The target was a bacterial SseB protein N-terminal domain-containing protein: MGFFSKIFKGPEVDRKKSDANAKKMRALFDQAVENGAGYRLIFGYTEDVSRFNYGFVHGSKTQIGNLLVGWKEEPQTIVVVPTVPDLSACGEPVYYRRAEILKAYRNKYPTDAFVIYPDKKGYIAINASDWIDEESLYVYVSQEEELAAFTDFFMNRFATK

The starting design was an 84-residue minibinder: DEAIEEFLDLIDDEELREEFLRRLAEDDDDFDSILEAAFDVMRDFSDDEFERARRFFIEKFDGNVLDEEEGGTVTRYHFHFSRN

The site centred on a target strand running from Val57 to Ile64. Binder residues 74 to 82 paired with this strand and the adjoining Phe56 through backbone hydrogen bonds, while the binder's third and fourth helices covered the aromatic target loop bearing Tyr54 and Phe56. Salt bridges joined binder Asp32 to target Lys61, and binder Arg76 to target Glu134. All structures and binding changes here were computed by a model, not measured.

## Mutant 1

D32E with F81A was predicted to destabilize the complex, so the starting design stayed. In the binder's third helix, Glu32 kept the salt bridge to target Lys61 and also reached target Tyr54. On the binder strand, Phe81 had rested against target Val57, which alanine only grazed. Losing that ring was a plausible cost, though neither mutation was tested alone.

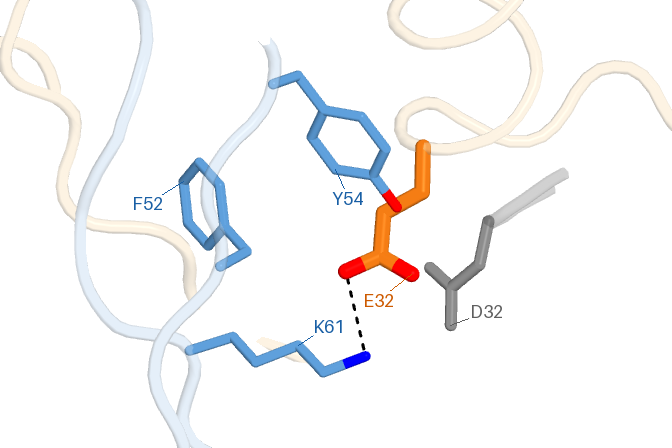
D32E is shown with the old side chain in gray, the new in orange, and target Phe52, Tyr54 and Lys61 in blue. Each close-up shows one of several predicted models, with close polar atoms joined by dashes; a bond that most other predictions lack is treated as absent in the text.

## Mutant 2

The combination D32N, F50W and F79W ranked far worse. The model could not place this binder reliably, leaving only the old contacts as clues. Asparagine removed the charge facing target Lys61, and the tryptophans may have been too bulky where binder Phe50, in the fourth helix, had met target Phe56, and binder Phe79, on the strand, had met target Phe52 and Val57.

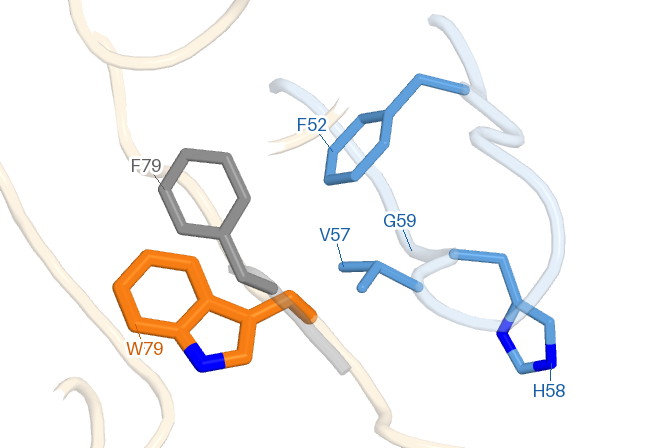
F79W is shown beside target Phe52, Val57, His58 and Gly59.

## Mutant 3

V74I, F79Q and S82E gave a poorer predicted binder, with no dependable bound structure. The binder's loop residues Val74 and Ser82 had anchored the ends of the strand pairing, at target Ile64 and Phe56. Replacing binder Phe79 with polar glutamine may have weakened the hydrophobic contact between those anchors.

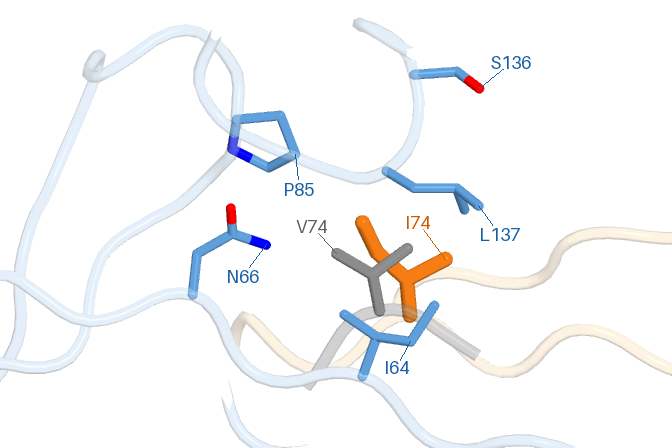
V74I is shown near target Ile64, Pro85 and Leu137.

## Mutant 4

Together, E70H and T73M were predicted to be neutral and were not kept. Both lay in the binder loop before the strand. Position 70 made no lasting target contact either way, while Met73 traded threonine's contact with target Ile64 for Gln63 and Gly65, apparently an even exchange.

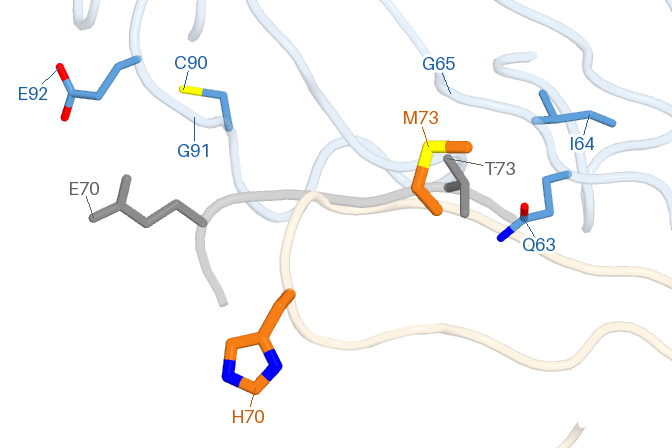
T73M and E70H are shown with target Gln63, Ile64, Gly65 and Glu92.

## Mutant 5

E36R, I58L and S82T were predicted to stabilize the complex, and this became the best design so far. Binder Thr82 preserved serine's backbone pairing with target Phe56 and added hydrogen bonds to the backbone of target Gly55 and Phe56. In the binder helices, Arg36 lay against target Tyr54 as glutamate had, and position 58 still lacked a steady contact. The added bonds offered the most visible explanation, without proving it.

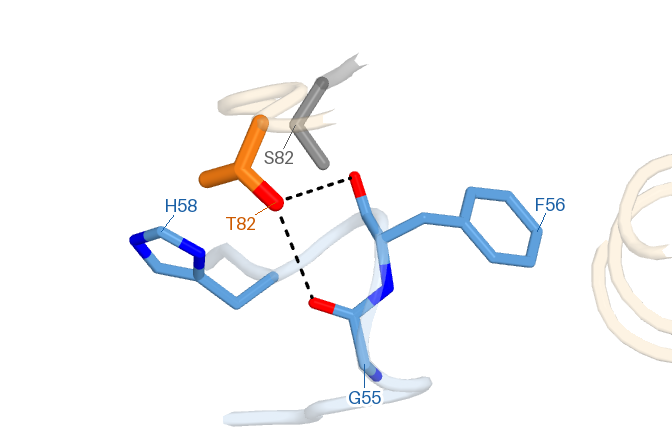
S82T is shown next to target Gly55, Phe56 and His58.

## Mutant 6

With R76M and F79R, the design was far less likely to bind, by the model, and its placement was uncertain. On the binder strand, methionine could not reproduce Arg76's salt bridge to target Glu134. Arginine at 79 brought a charge to a position that had faced the target's nonpolar Phe52 and Val57, probably a poor match.

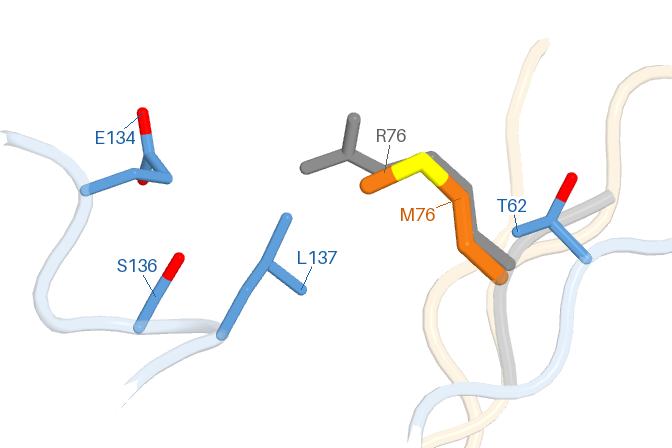
R76M is shown among target Thr62, Glu134, Ser136 and Leu137.

## Mutant 7

The pair D40G and V74P ranked better and was carried forward. Binder Pro74 retained valine's backbone bond to target Ile64 and its packing against target Pro85 and Leu137. In the third helix, Gly40 gave up only a faint touch on target Tyr54. The contacts did not explain the gain, although proline may have stiffened the entry to the binder strand.

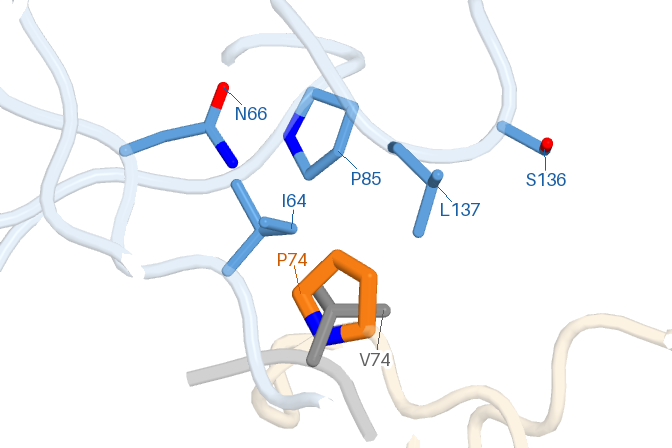
V74P is shown with target Ile64, Pro85 and Leu137.

## Mutant 8

P74L, R76N and Y77L were predicted to be strongly deleterious. Binder Leu74 kept proline's partners, and Leu77 lay against target Lys61 as tyrosine had. Binder Asn76 held the backbone bond to target Thr62 but lost the salt bridge to Glu134, suggesting that a short, neutral side chain was part of the problem.

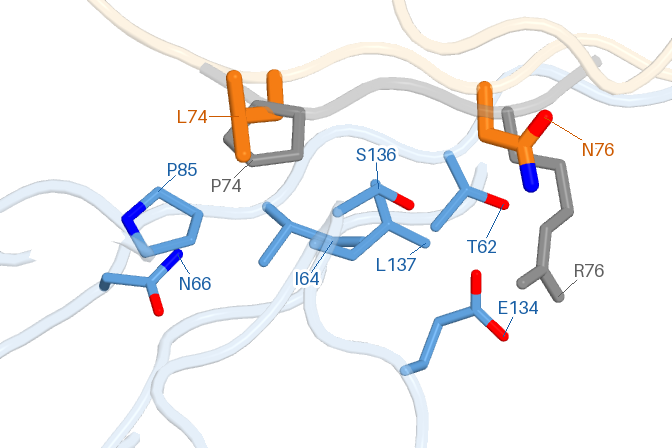
P74L and R76N are shown near target Thr62, Ile64, Pro85 and Glu134.

## Mutant 9

Y77F, H78N and F81L made a much poorer predicted binder. These strand positions kept their respective contacts with target Lys61, Ser60 and Val57, so the local contacts did not explain the drop. Indirect effects were possible: binder Phe39 lost target Phe56, and binder Val65 lost target Ser136 and Leu137, although other packing appeared.

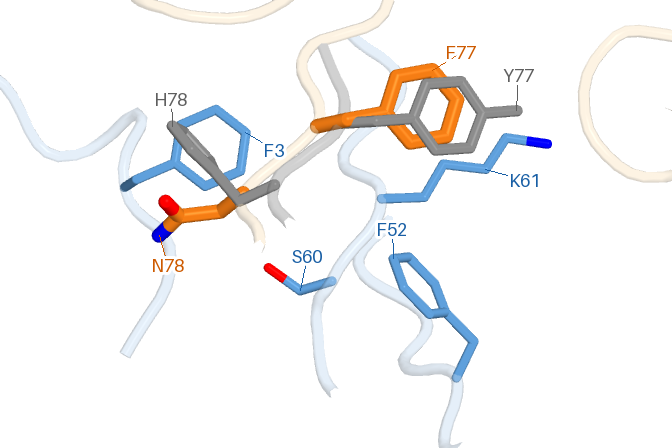
H78N and Y77F are shown beside target Phe52, Ser60 and Lys61.

## Mutant 10

D1N with V65P was predicted to be beneficial, and both joined the best design so far. Binder position 1 had no steady target contact before or after. In a binder loop, Pro65 kept valine's packing against target Ser136 and Leu137 and extended it to Glu134. Binder Arg76 switched its salt bridge from target Glu134 to Glu47 and settled against target Thr62 and Leu137. A more rigid loop may have helped organize this corner.

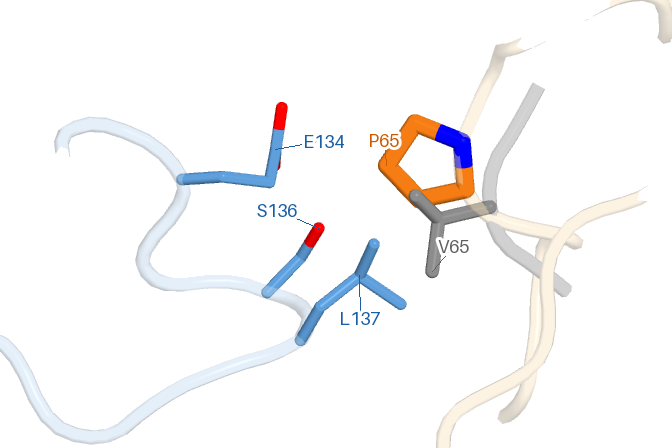
V65P is shown with target Glu134, Ser136 and Leu137.

## Mutant 11

D32S and M42V, both in the third helix, ranked far worse. Binder Ser32 replaced the salt bridge to target Lys61 with a hydrogen bond. Binder Val42 lost methionine's contact with target Phe56 and only brushed Val57, while binder Phe39 and Phe79 also lost packing. Both charge and reach may have mattered.

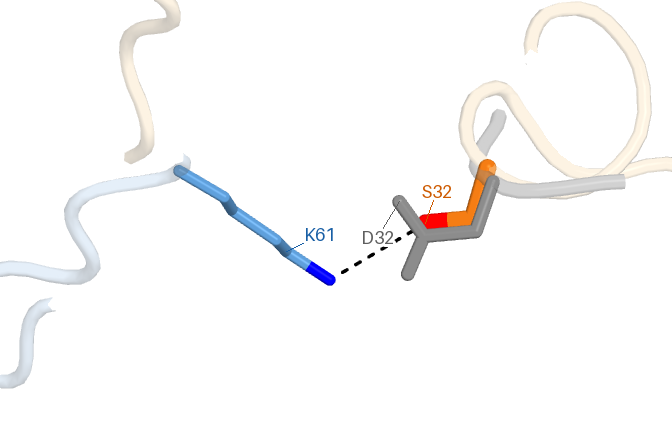
D32S is shown beside target Lys61.

## Mutant 12

F39I, P65N and P74L were predicted to destabilize the complex greatly. Binder Ile39, in the third helix, still met target Tyr54, Phe56 and Val57, and Leu74 kept its partners. Binder Asn65 hydrogen-bonded to target Ser136 but left Glu134, and binder Arg76 lost its bridge to target Glu47. Removing both prolines may have loosened the loops.

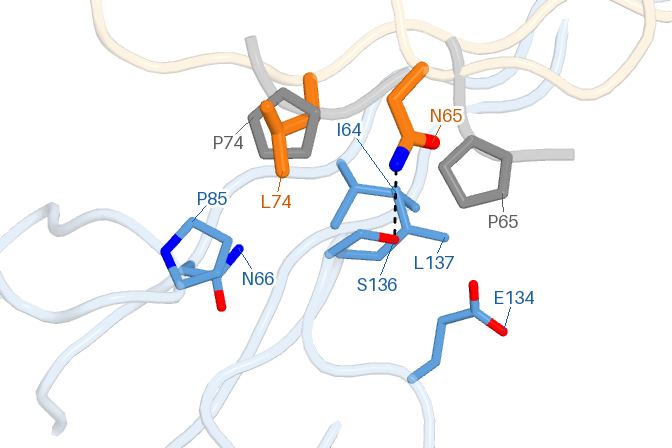
P74L and P65N are shown near target Ile64, Pro85, Ser136 and Leu137.

## Mutant 13

By the model, F79V, T82I and N84V left the design much less likely to bind. Binder Val79 only skimmed target Phe52 and Val57, where the ring had packed. Binder Ile82 gained packing against target Phe56 and His58 but, lacking a hydroxyl, lost the hydrogen bond to target Gly55. Those losses seemed likelier causes than the binder's terminal Val84 giving up a marginal contact with target Phe56.

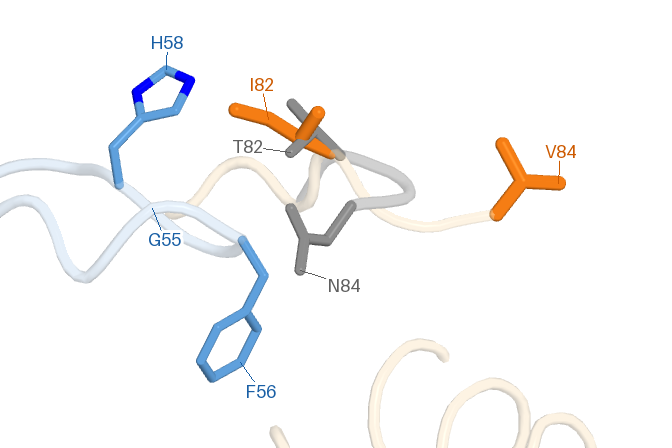
T82I and N84V are shown with target Gly55, Phe56 and His58.

## Mutant 14

M42S with R43L was predicted to be highly deleterious. Both third-helix residues had leaned on target Phe56; Leu43 still did, but Ser42 scarcely reached it. As with M42V, shortening methionine may have left that ring poorly covered. Binder Arg76 also returned from target Glu47 to Glu134.

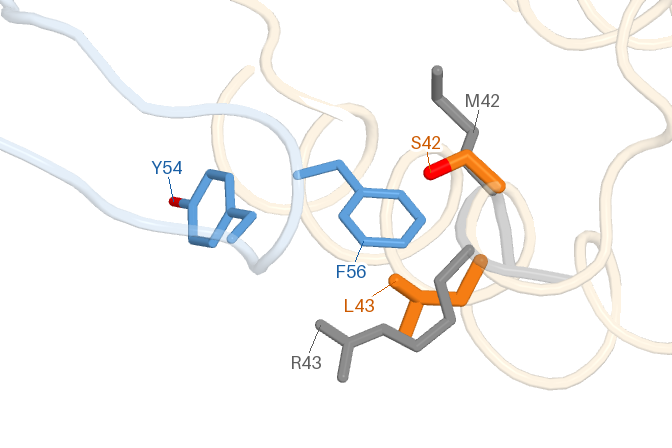
R43L and M42S are shown next to target Tyr54 and Phe56.

## Mutant 15

The mutant carrying F39V, P65N and H80Y ranked far worse. Binder Val39 lost contact with target Val57, as did binder Phe79. Binder Asn65 again left target Glu134 while gaining a hydrogen bond to Ser136, and Tyr80, on the binder strand, kept histidine's contacts with target His58 and added Gly59. Poorer cover of target Val57 and a looser loop could both have contributed.

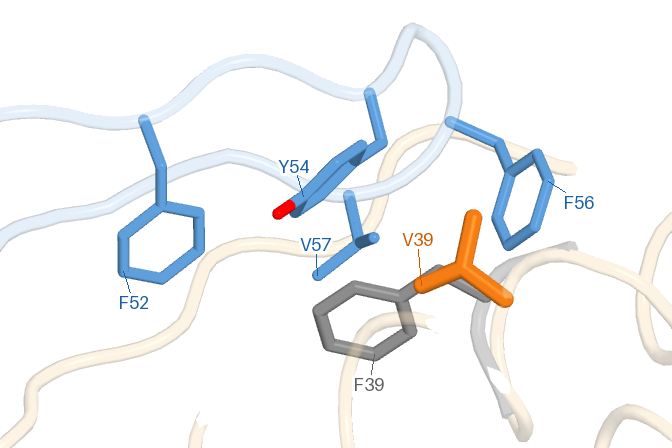
F39V is shown among target Phe52, Tyr54, Phe56 and Val57.

## The final design and what the target favored

Mutant 10 was best overall, carrying D1N, E36R, D40G, I58L, V65P, V74P and S82T. It ranked far better than the start and had a confidently predicted interface.

Its sequence was: NEAIEEFLDLIDDEELREEFLRRLAEDDDDFDSILRAAFGVMRDFSDDEFERARRFFLEKFDGNPLDEEEGGTPTRYHFHFTRN

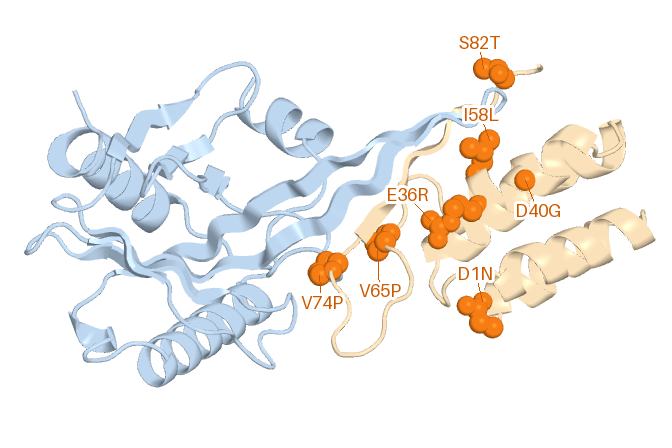
The final complex is shown with the target in pale blue, the binder in pale orange, and side chains that differ from the start as orange spheres.

The predictions favored a binder strand paired along target residues 56 to 64, with large nonpolar side chains around target Phe52, Tyr54, Phe56 and Val57. Binder Phe39, Met42, Phe50, Phe79 and Phe81 supplied that cover. They also favored, on the binder, an acid at 32 facing target Lys61, arginine at 76 near target Glu47 and Glu134, threonine at 82 to bond with the target backbone, and prolines at 65 and 74 beside target Leu137.

Designs fared worse in the model when they shrank the nonpolar residues, put tryptophan or a polar residue at 79, removed either charge, or replaced the prolines. Because every mutant combined mutations, these preferences remained inferences, but intact backbone pairing alone was repeatedly not enough to preserve predicted binding.